Student: The target is a bacterial SPOR domain-containing protein, possibly just one domain of it: MPDTSKIINGKKFMWDFVIYESKKEAQDLMQKFKDDGFEVELIEEENKYLLYTRRVVTEIVVEGEAPV

The starting binder is a nanobody, numbered sequentially along its chain: DVQLVESGGGLVQPGGSLRLSCAASGDILVPYPFGWYRQAPGKQRELVATITLYGIANYADSVKGRFTISRDNAKNTVYLQMNSLRPEDTAVYYCNAHIFTGPDELEEYWGQGTLVTVSS

A model of the two together, with the target as the first chain:
């Protein structure tokens, strides 16, 4: 069973709990995660693909230009 | 300060159905997978089902075709529809979620559990 979380490039990521059989399927979901504001890493293991994602949940959302 | 609250457990006859609910209290959408786990007396806790933010579900072989996990992101709620219940499905069912509360702070949350008893 894949690890629930990993440290990748010094950052903690969480597995999305899906084992992808197709690289194309994994890449399509990876792009969807990126479009929704996640950092995401694709890990390949013996013809299987895993997505590890991270997105910190915060109360503060700044729309448009930040104050100077 | 997220709390997970399960409901919907109870006593049901073999072949019956139950629907479990797990609501995440708080003002924060949980953008990560939810999971349902179960623990029968004298056994280890086992994964039953998971569902992603995008609705991709995965099931243990023992429940595949009988159980359906779903989520309502607007209500921060996940459901487990359990059909064709068997005595071996008798267990305490727990919901589980993970949340990044900071850059390196991945927190794991569990509900209190809801008892499902399948007996004639």
């Amino acid at each position: 069973m894949p690890d629930t979380s990993k440290i990748i490039n010094g950052k903690k990521f969480m597995w999305d709990f899906v084992i992808y059989e197709s690289k194309k399927e994994a890449q399509d979901l990876m792009q969807k995660f990126k479009d929704d504001g996640f950092e995401v890493e694709l890990i390949e293991e013996e013809n299987k693909y895993l997505l590890y994602t991270r997105r910190v949940v915060t109360e503060i959302v700044v729309e448009g230009e930040a104050p100077v | 300060d997220v709390q997970l609250v399960e409901s919907g457990g109870g006593l049901v006859q073999p072949g019956g159905s139950l629907r479990l609910s797990c609501a995440a209290s708080g003002d924060i959408l949980v953008p990560y997978p939810f999971g349902w786990y179960r623990q029968a007396p004298g056994k280890q806790r086992e994964l039953v089902a998971t569902i992603t933010l995008y609705g991709i579900a995965n099931y243990a072989d023992s429940v595949k075709g009988r159980f359906t996990i779903s989520r309502d992101n607007a209500k921060n709620t996940v459901y487990l529809q359990m059909n064709s219940l068997r005595p071996e499905d008798t267990a305490v069912y727990y919901c589980n979620a993970h949340i990044f509360t900071g850059p390196d702070e991945l927190e794991e949350y569990w509900g209190q559990g809801t008892l499902v008893t399948v007996s004639s």

Where does it sit?

Tutor: On a site spanning the target's helical residues Leu29, Phe33 and Asp36, strand residues Met14, Phe38, Arg54 and Arg55, and loop residues Phe17 and Val18. All structures and effects on binding here are computed, not measured.

Student: What do the binder replacements Tyr54Ile in CDR2 and Leu106Tyr in CDR3 do?

Tutor: Predicted affinity is lower. Tyr54 lay against the target's helix and hydrogen-bonded to its Asp36, while Leu106 touched target Lys12 and Met14. The mutant has no reliable pose, and either replacement could be responsible.

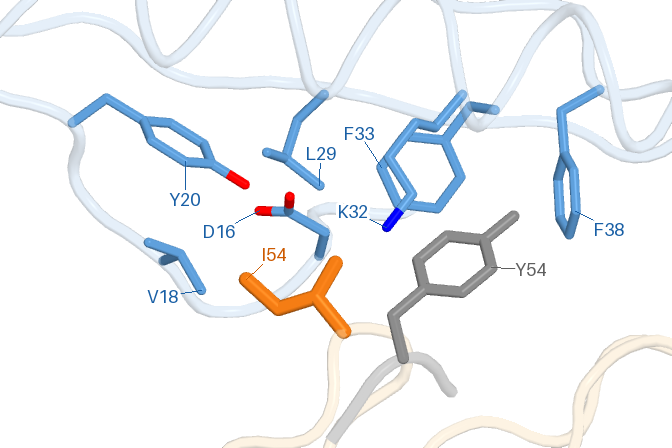
Tyr54Ile near target Leu29, Lys32 and Phe33, with the old side chain gray, the new one orange and target residues blue. Here and below, any dashes link polar atoms that lie close in one sampled model; the discussion ignores those that don't recur across predictions.

Student: And Pro33Leu in CDR1 with Pro103Ala in CDR3?

Tutor: Predicted affinity is higher, so this becomes the parent sequence, the design that subsequent mutants build on and are compared with. The pose shifts. Leu33 keeps proline's contact with target Phe17 but not Asp16, and Ala103 touches target Val57 instead of hydrogen-bonding to Arg54. Removing two prolines may let the loops settle differently.

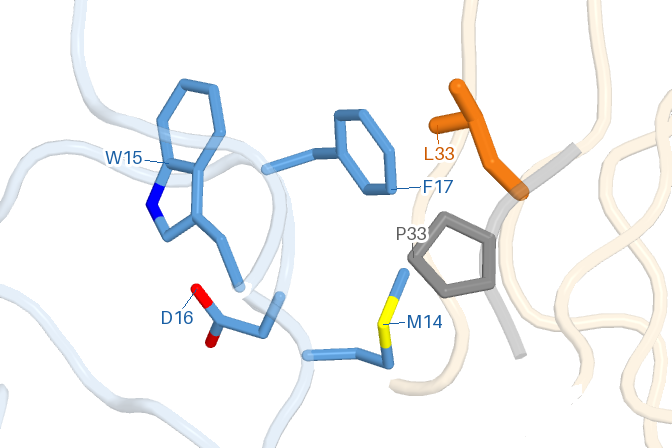
Pro33Leu beside target Asp16 and Phe17.

Student: What about Ile28Thr in CDR1 with Leu106Gln?

Tutor: This mutant has lower predicted affinity and an uncertain pose. Ile28 had no stable contact, but Leu106 rested on target Met14, which a polar amide may suit less well.

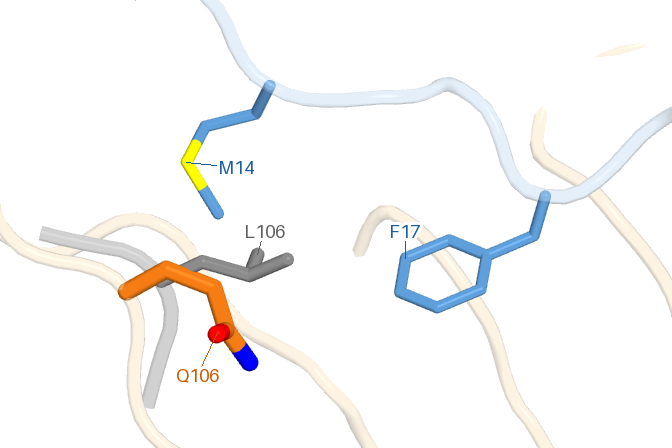
Leu106Gln, overlaid on the parent's pose, near target Met14 and Phe17.

Student: Tyr54Lys and Ile56Val, both in CDR2?

Tutor: Predicted affinity is much lower. Tyr54 covered target Leu29, Lys32 and Phe33, and Ile56 touched target Val18. Lysine might be repelled by that Lys32, and valine has less reach, but no dependable pose emerges to check either idea.

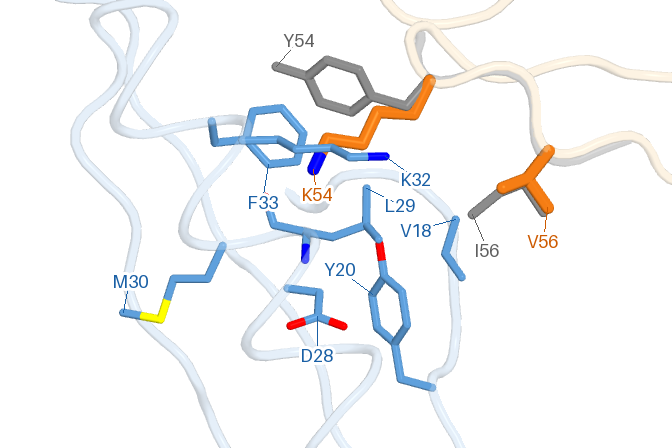
Tyr54Lys and Ile56Val, overlaid on the parent's pose, near target Val18, Leu29, Lys32 and Phe33.

Student: How does Tyr32Trp in CDR1 with Tyr54Trp fare?

Tutor: It gives far lower predicted affinity. Tyr32 sat against target Asp16, Phe33 and Phe38 and hydrogen-bonded to Thr53. Both hydroxyls are now gone and the larger rings may crowd the site, though the mutant cannot be placed with confidence.

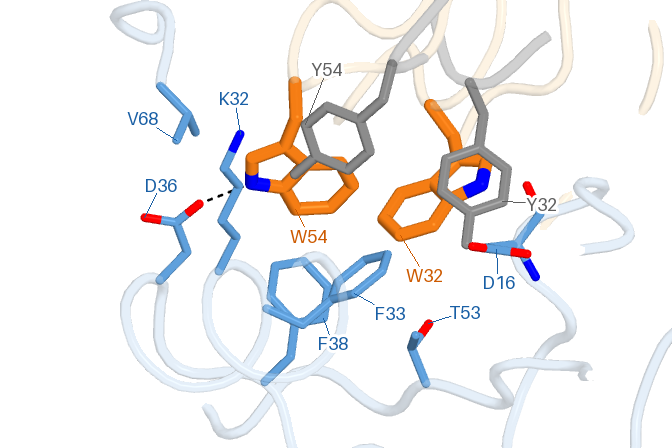
Tyr32Trp and Tyr54Trp among target Asp16, Phe33, Asp36, Phe38 and Thr53.

Student: And Tyr32Leu alone?

Tutor: Predicted affinity is much higher, and this is the new parent sequence. Leu32 gives up the hydrogen bond and nestles against target Phe17 and Phe33. New contacts also form: binder Leu29 with target Arg55, binder Val30 with target Phe38, and binder His98 with target Phe17. A smaller hydrophobic side chain seems to let its neighbours close in.

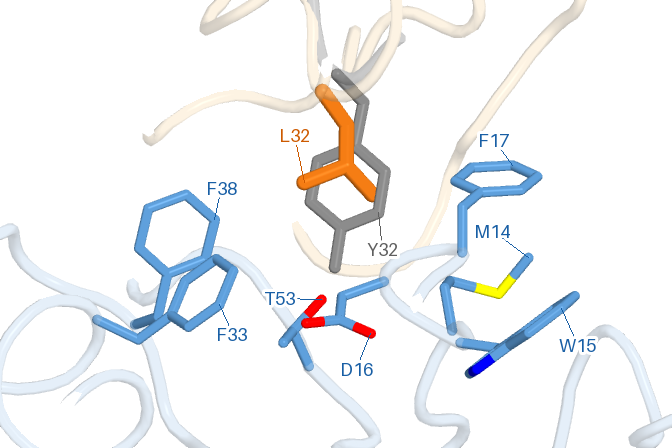
Tyr32Leu among target Phe17, Phe33, Phe38 and Thr53.

Student: What happens with Leu33Ile and, in CDR2, Leu53Trp?

Tutor: Predicted affinity ends up much lower. These leucines met target Phe17 and Phe38, respectively. Isoleucine's branching near the backbone or tryptophan's bulk might spoil the fit, but the pose is too uncertain to tell.

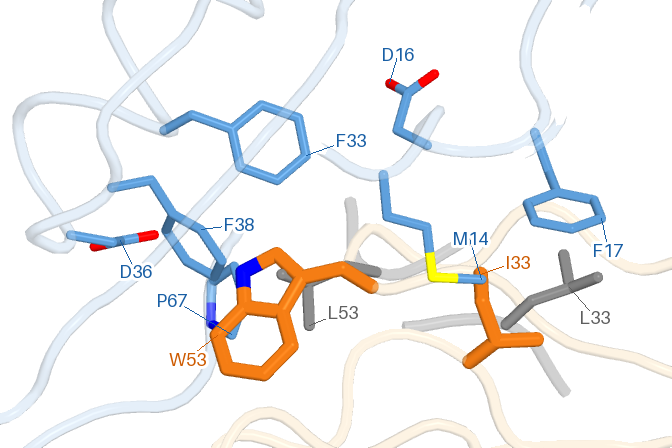
Leu33Ile and Leu53Trp near target Phe17, Phe33 and Phe38.

Student: Asp27Thr with Leu32Arg, both in CDR1?

Tutor: Far lower predicted affinity results. Position 27 has no consistent contact either way. Arg32 keeps target Phe17 and hydrogen-bonds to Thr53, but loses Phe33, while binder Leu29, Val30 and Leu53 lose their contacts. A long, charged side chain probably fits poorly among these aromatic rings.

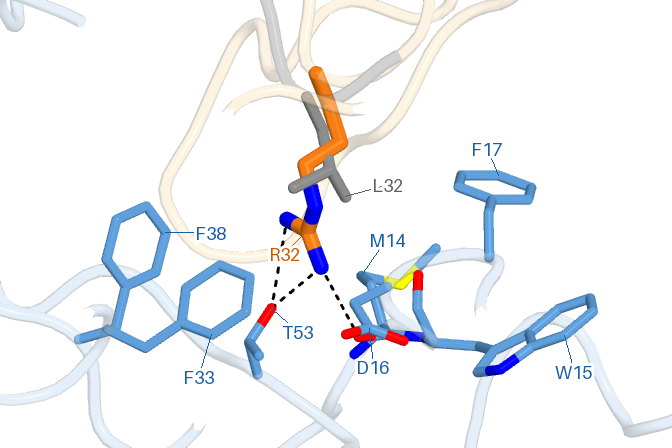
Leu32Arg near target Phe17, Phe33 and Thr53.

Student: What about Ala103Pro with Leu106Ile?

Tutor: Predicted affinity is much lower. In this parent, Ala103 makes a backbone-to-backbone hydrogen bond with target Arg55. Proline, which has no backbone NH, loses that bond and only grazes the target. Ile106 keeps target Met14 but loses Phe17, and binder Asp104 leaves target Lys12, so several losses may add up.

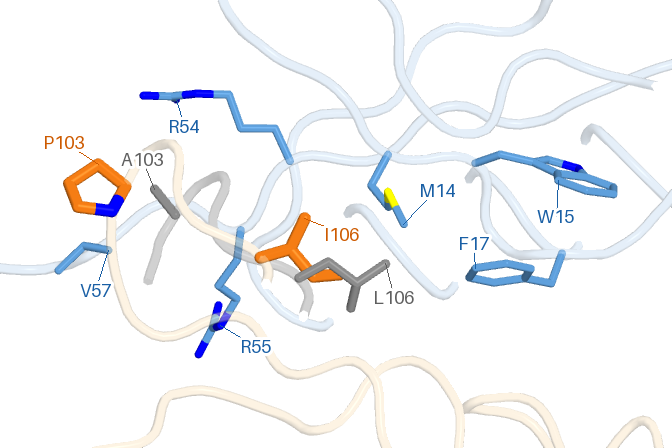
Ala103Pro and Leu106Ile near target Met14, Phe17, Arg54 and Arg55.

Student: And Thr52Ala with Leu53Phe in CDR2?

Tutor: This pair has higher predicted affinity and becomes the parent sequence. Ala52 only brushes target Val18, where threonine rested, but Phe53 reaches target Phe33 as well as Phe38. Binder Tyr54 adds a hydrogen bond to that Phe33's backbone, and binder Val30 and Leu32 gain contacts. Aromatic packing plausibly helps, though neither replacement is seen alone.

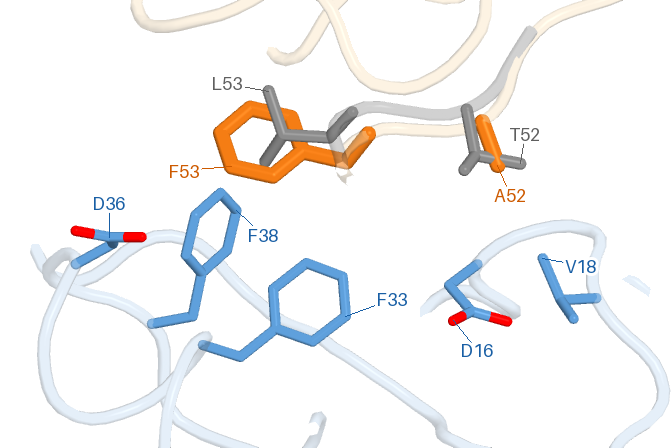
Thr52Ala and Leu53Phe beside target Val18, Phe33 and Phe38.

Student: Tyr54Arg with Phe100Tyr in CDR3?

Tutor: Predicted affinity comes out far lower, with no trustworthy pose. Phe100 lay among target Met14, Phe38, Arg54 and Arg55, where an added hydroxyl may not fit. Arginine also brings positive charge toward target Lys32, so the cause is unresolved.

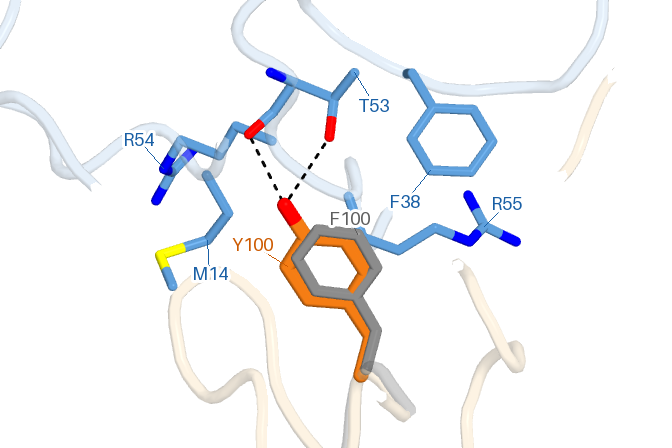
Phe100Tyr among target Met14, Phe38, Arg54 and Arg55.

Student: How about Ala103Pro with Leu106Phe?

Tutor: Predicted affinity is lower. Phe106 keeps both of leucine's partners, target Met14 and Phe17, yet the backbone bond to target Arg55 and the Asp104 contact with target Lys12 disappear again. That points toward proline as a liability, without isolating it.

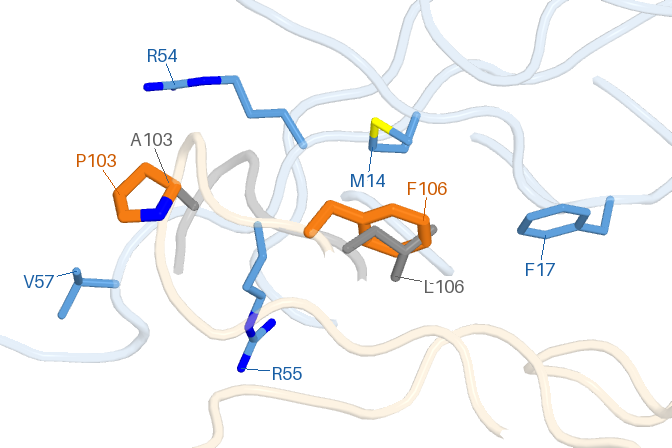
Ala103Pro and Leu106Phe near target Met14, Phe17 and Arg55.

Student: What does His98Tyr in CDR3 do?

Tutor: It leaves predicted affinity about the same, so the parent sequence stays. Either ring leans on target Phe17, and tyrosine finds no additional partner.

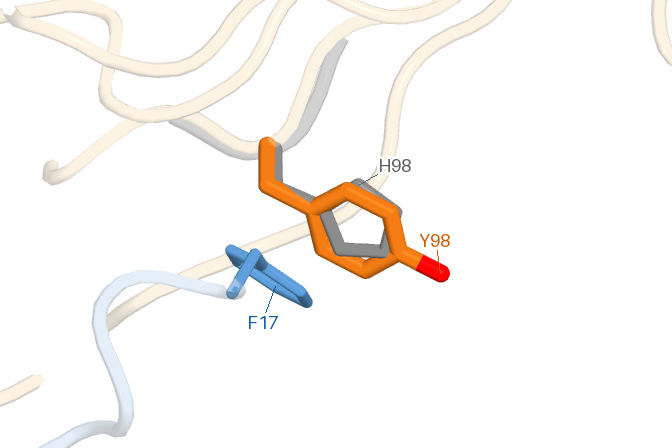
His98Tyr beside target Phe17.

Student: And Tyr54Gln?

Tutor: Predicted affinity is essentially unchanged, and the parent keeps tyrosine. Gln54 still touches target Leu29 and Phe33 but loses the Lys32 contact and tyrosine's hydrogen bonds, while binder Phe53 picks up target Asp36. So the ring and its bonds appear dispensable here, which cautions against blaming their loss for the earlier paired results.

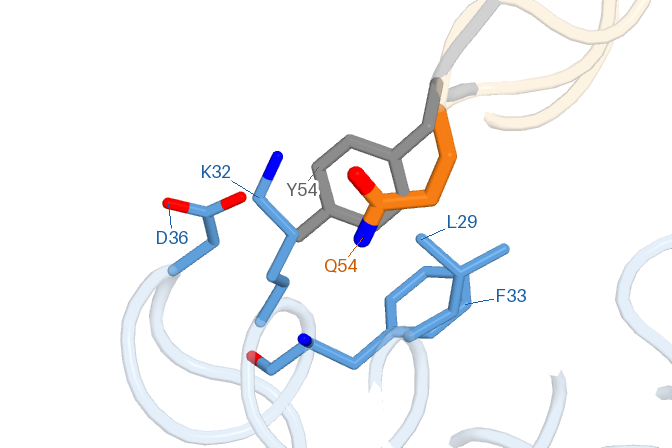
Tyr54Gln beside target Leu29, Lys32, Phe33 and Asp36.

Student: Val30Lys in CDR1 with Tyr54Asp?

Tutor: The mutant's predicted affinity is much lower, and its pose is unresolved. Val30 sat against target Phe38 and Arg55, and Tyr54 bonded to target Asp36. Each replacement could therefore put a charge next to a like charge.

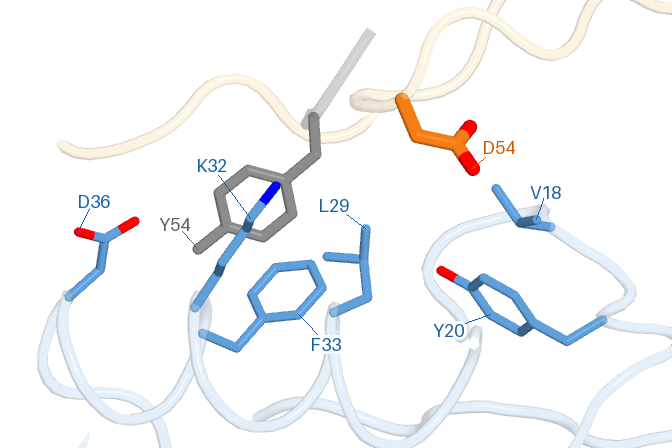
Tyr54Asp near target Leu29, Lys32, Phe33 and Asp36.

Student: What about Ala52Pro with Phe100Leu?

Tutor: Predicted affinity is far lower. Pro52 makes fuller contact with target Val18, but Leu100 keeps only target Met14, losing Phe38, Arg54 and Arg55. Binder Leu32 also loses target Asp16 and Phe33. Leucine may be too small to span this patch, and proline may distort CDR2.

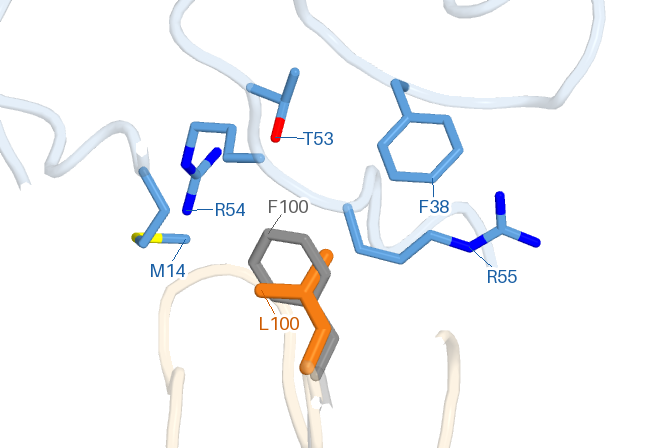
Phe100Leu among target Met14, Phe38, Arg54 and Arg55.

Student: Which design comes out best overall?

Tutor: The one carrying Tyr32Leu, Pro33Leu, Thr52Ala, Leu53Phe and Pro103Ala, with a confidently modelled interface and much higher predicted affinity than the start: DVQLVESGGGLVQPGGSLRLSCAASGDILVPLLFGWYRQAPGKQRELVATIAFYGIANYADSVKGRFTISRDNAKNTVYLQMNSLRPEDTAVYYCNAHIFTGADELEEYWGQGTLVTVSS

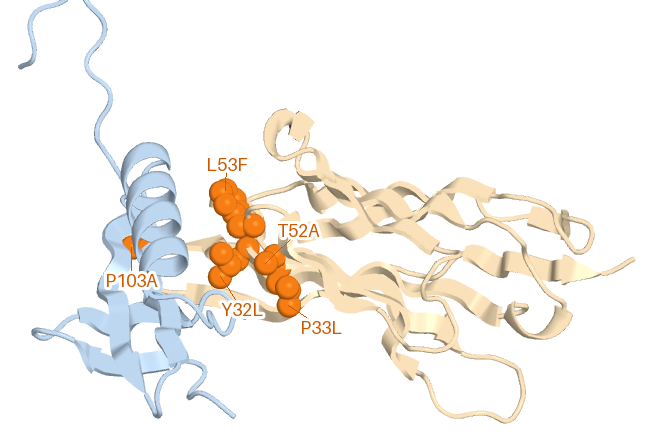
The final complex, with the target pale blue, the binder pale orange and side chains that differ from the start as orange spheres.

Student: So what does this target want from a binder?

Tutor: The predictions favor hydrophobic cover for the target's Met14, Phe17, Phe33 and Phe38. On the binder, the clearest preference is for compact leucine over tyrosine at 32. Leucines at 33 and 106, valine at 30 and phenylalanines at 53 and 100 complete that surface, though their support comes from paired replacements. In CDR3, Ala103 offers its backbone to target Arg55, and Asp104 forms a salt bridge with target Arg54. Binder position 54 accepts tyrosine or glutamine, and 98 histidine or tyrosine.

The predictions, again from pairs, argue against charged side chains at binder positions 30, 32 and 54, tryptophan at 32, 53 and 54, a smaller side chain at 100, and proline at 103.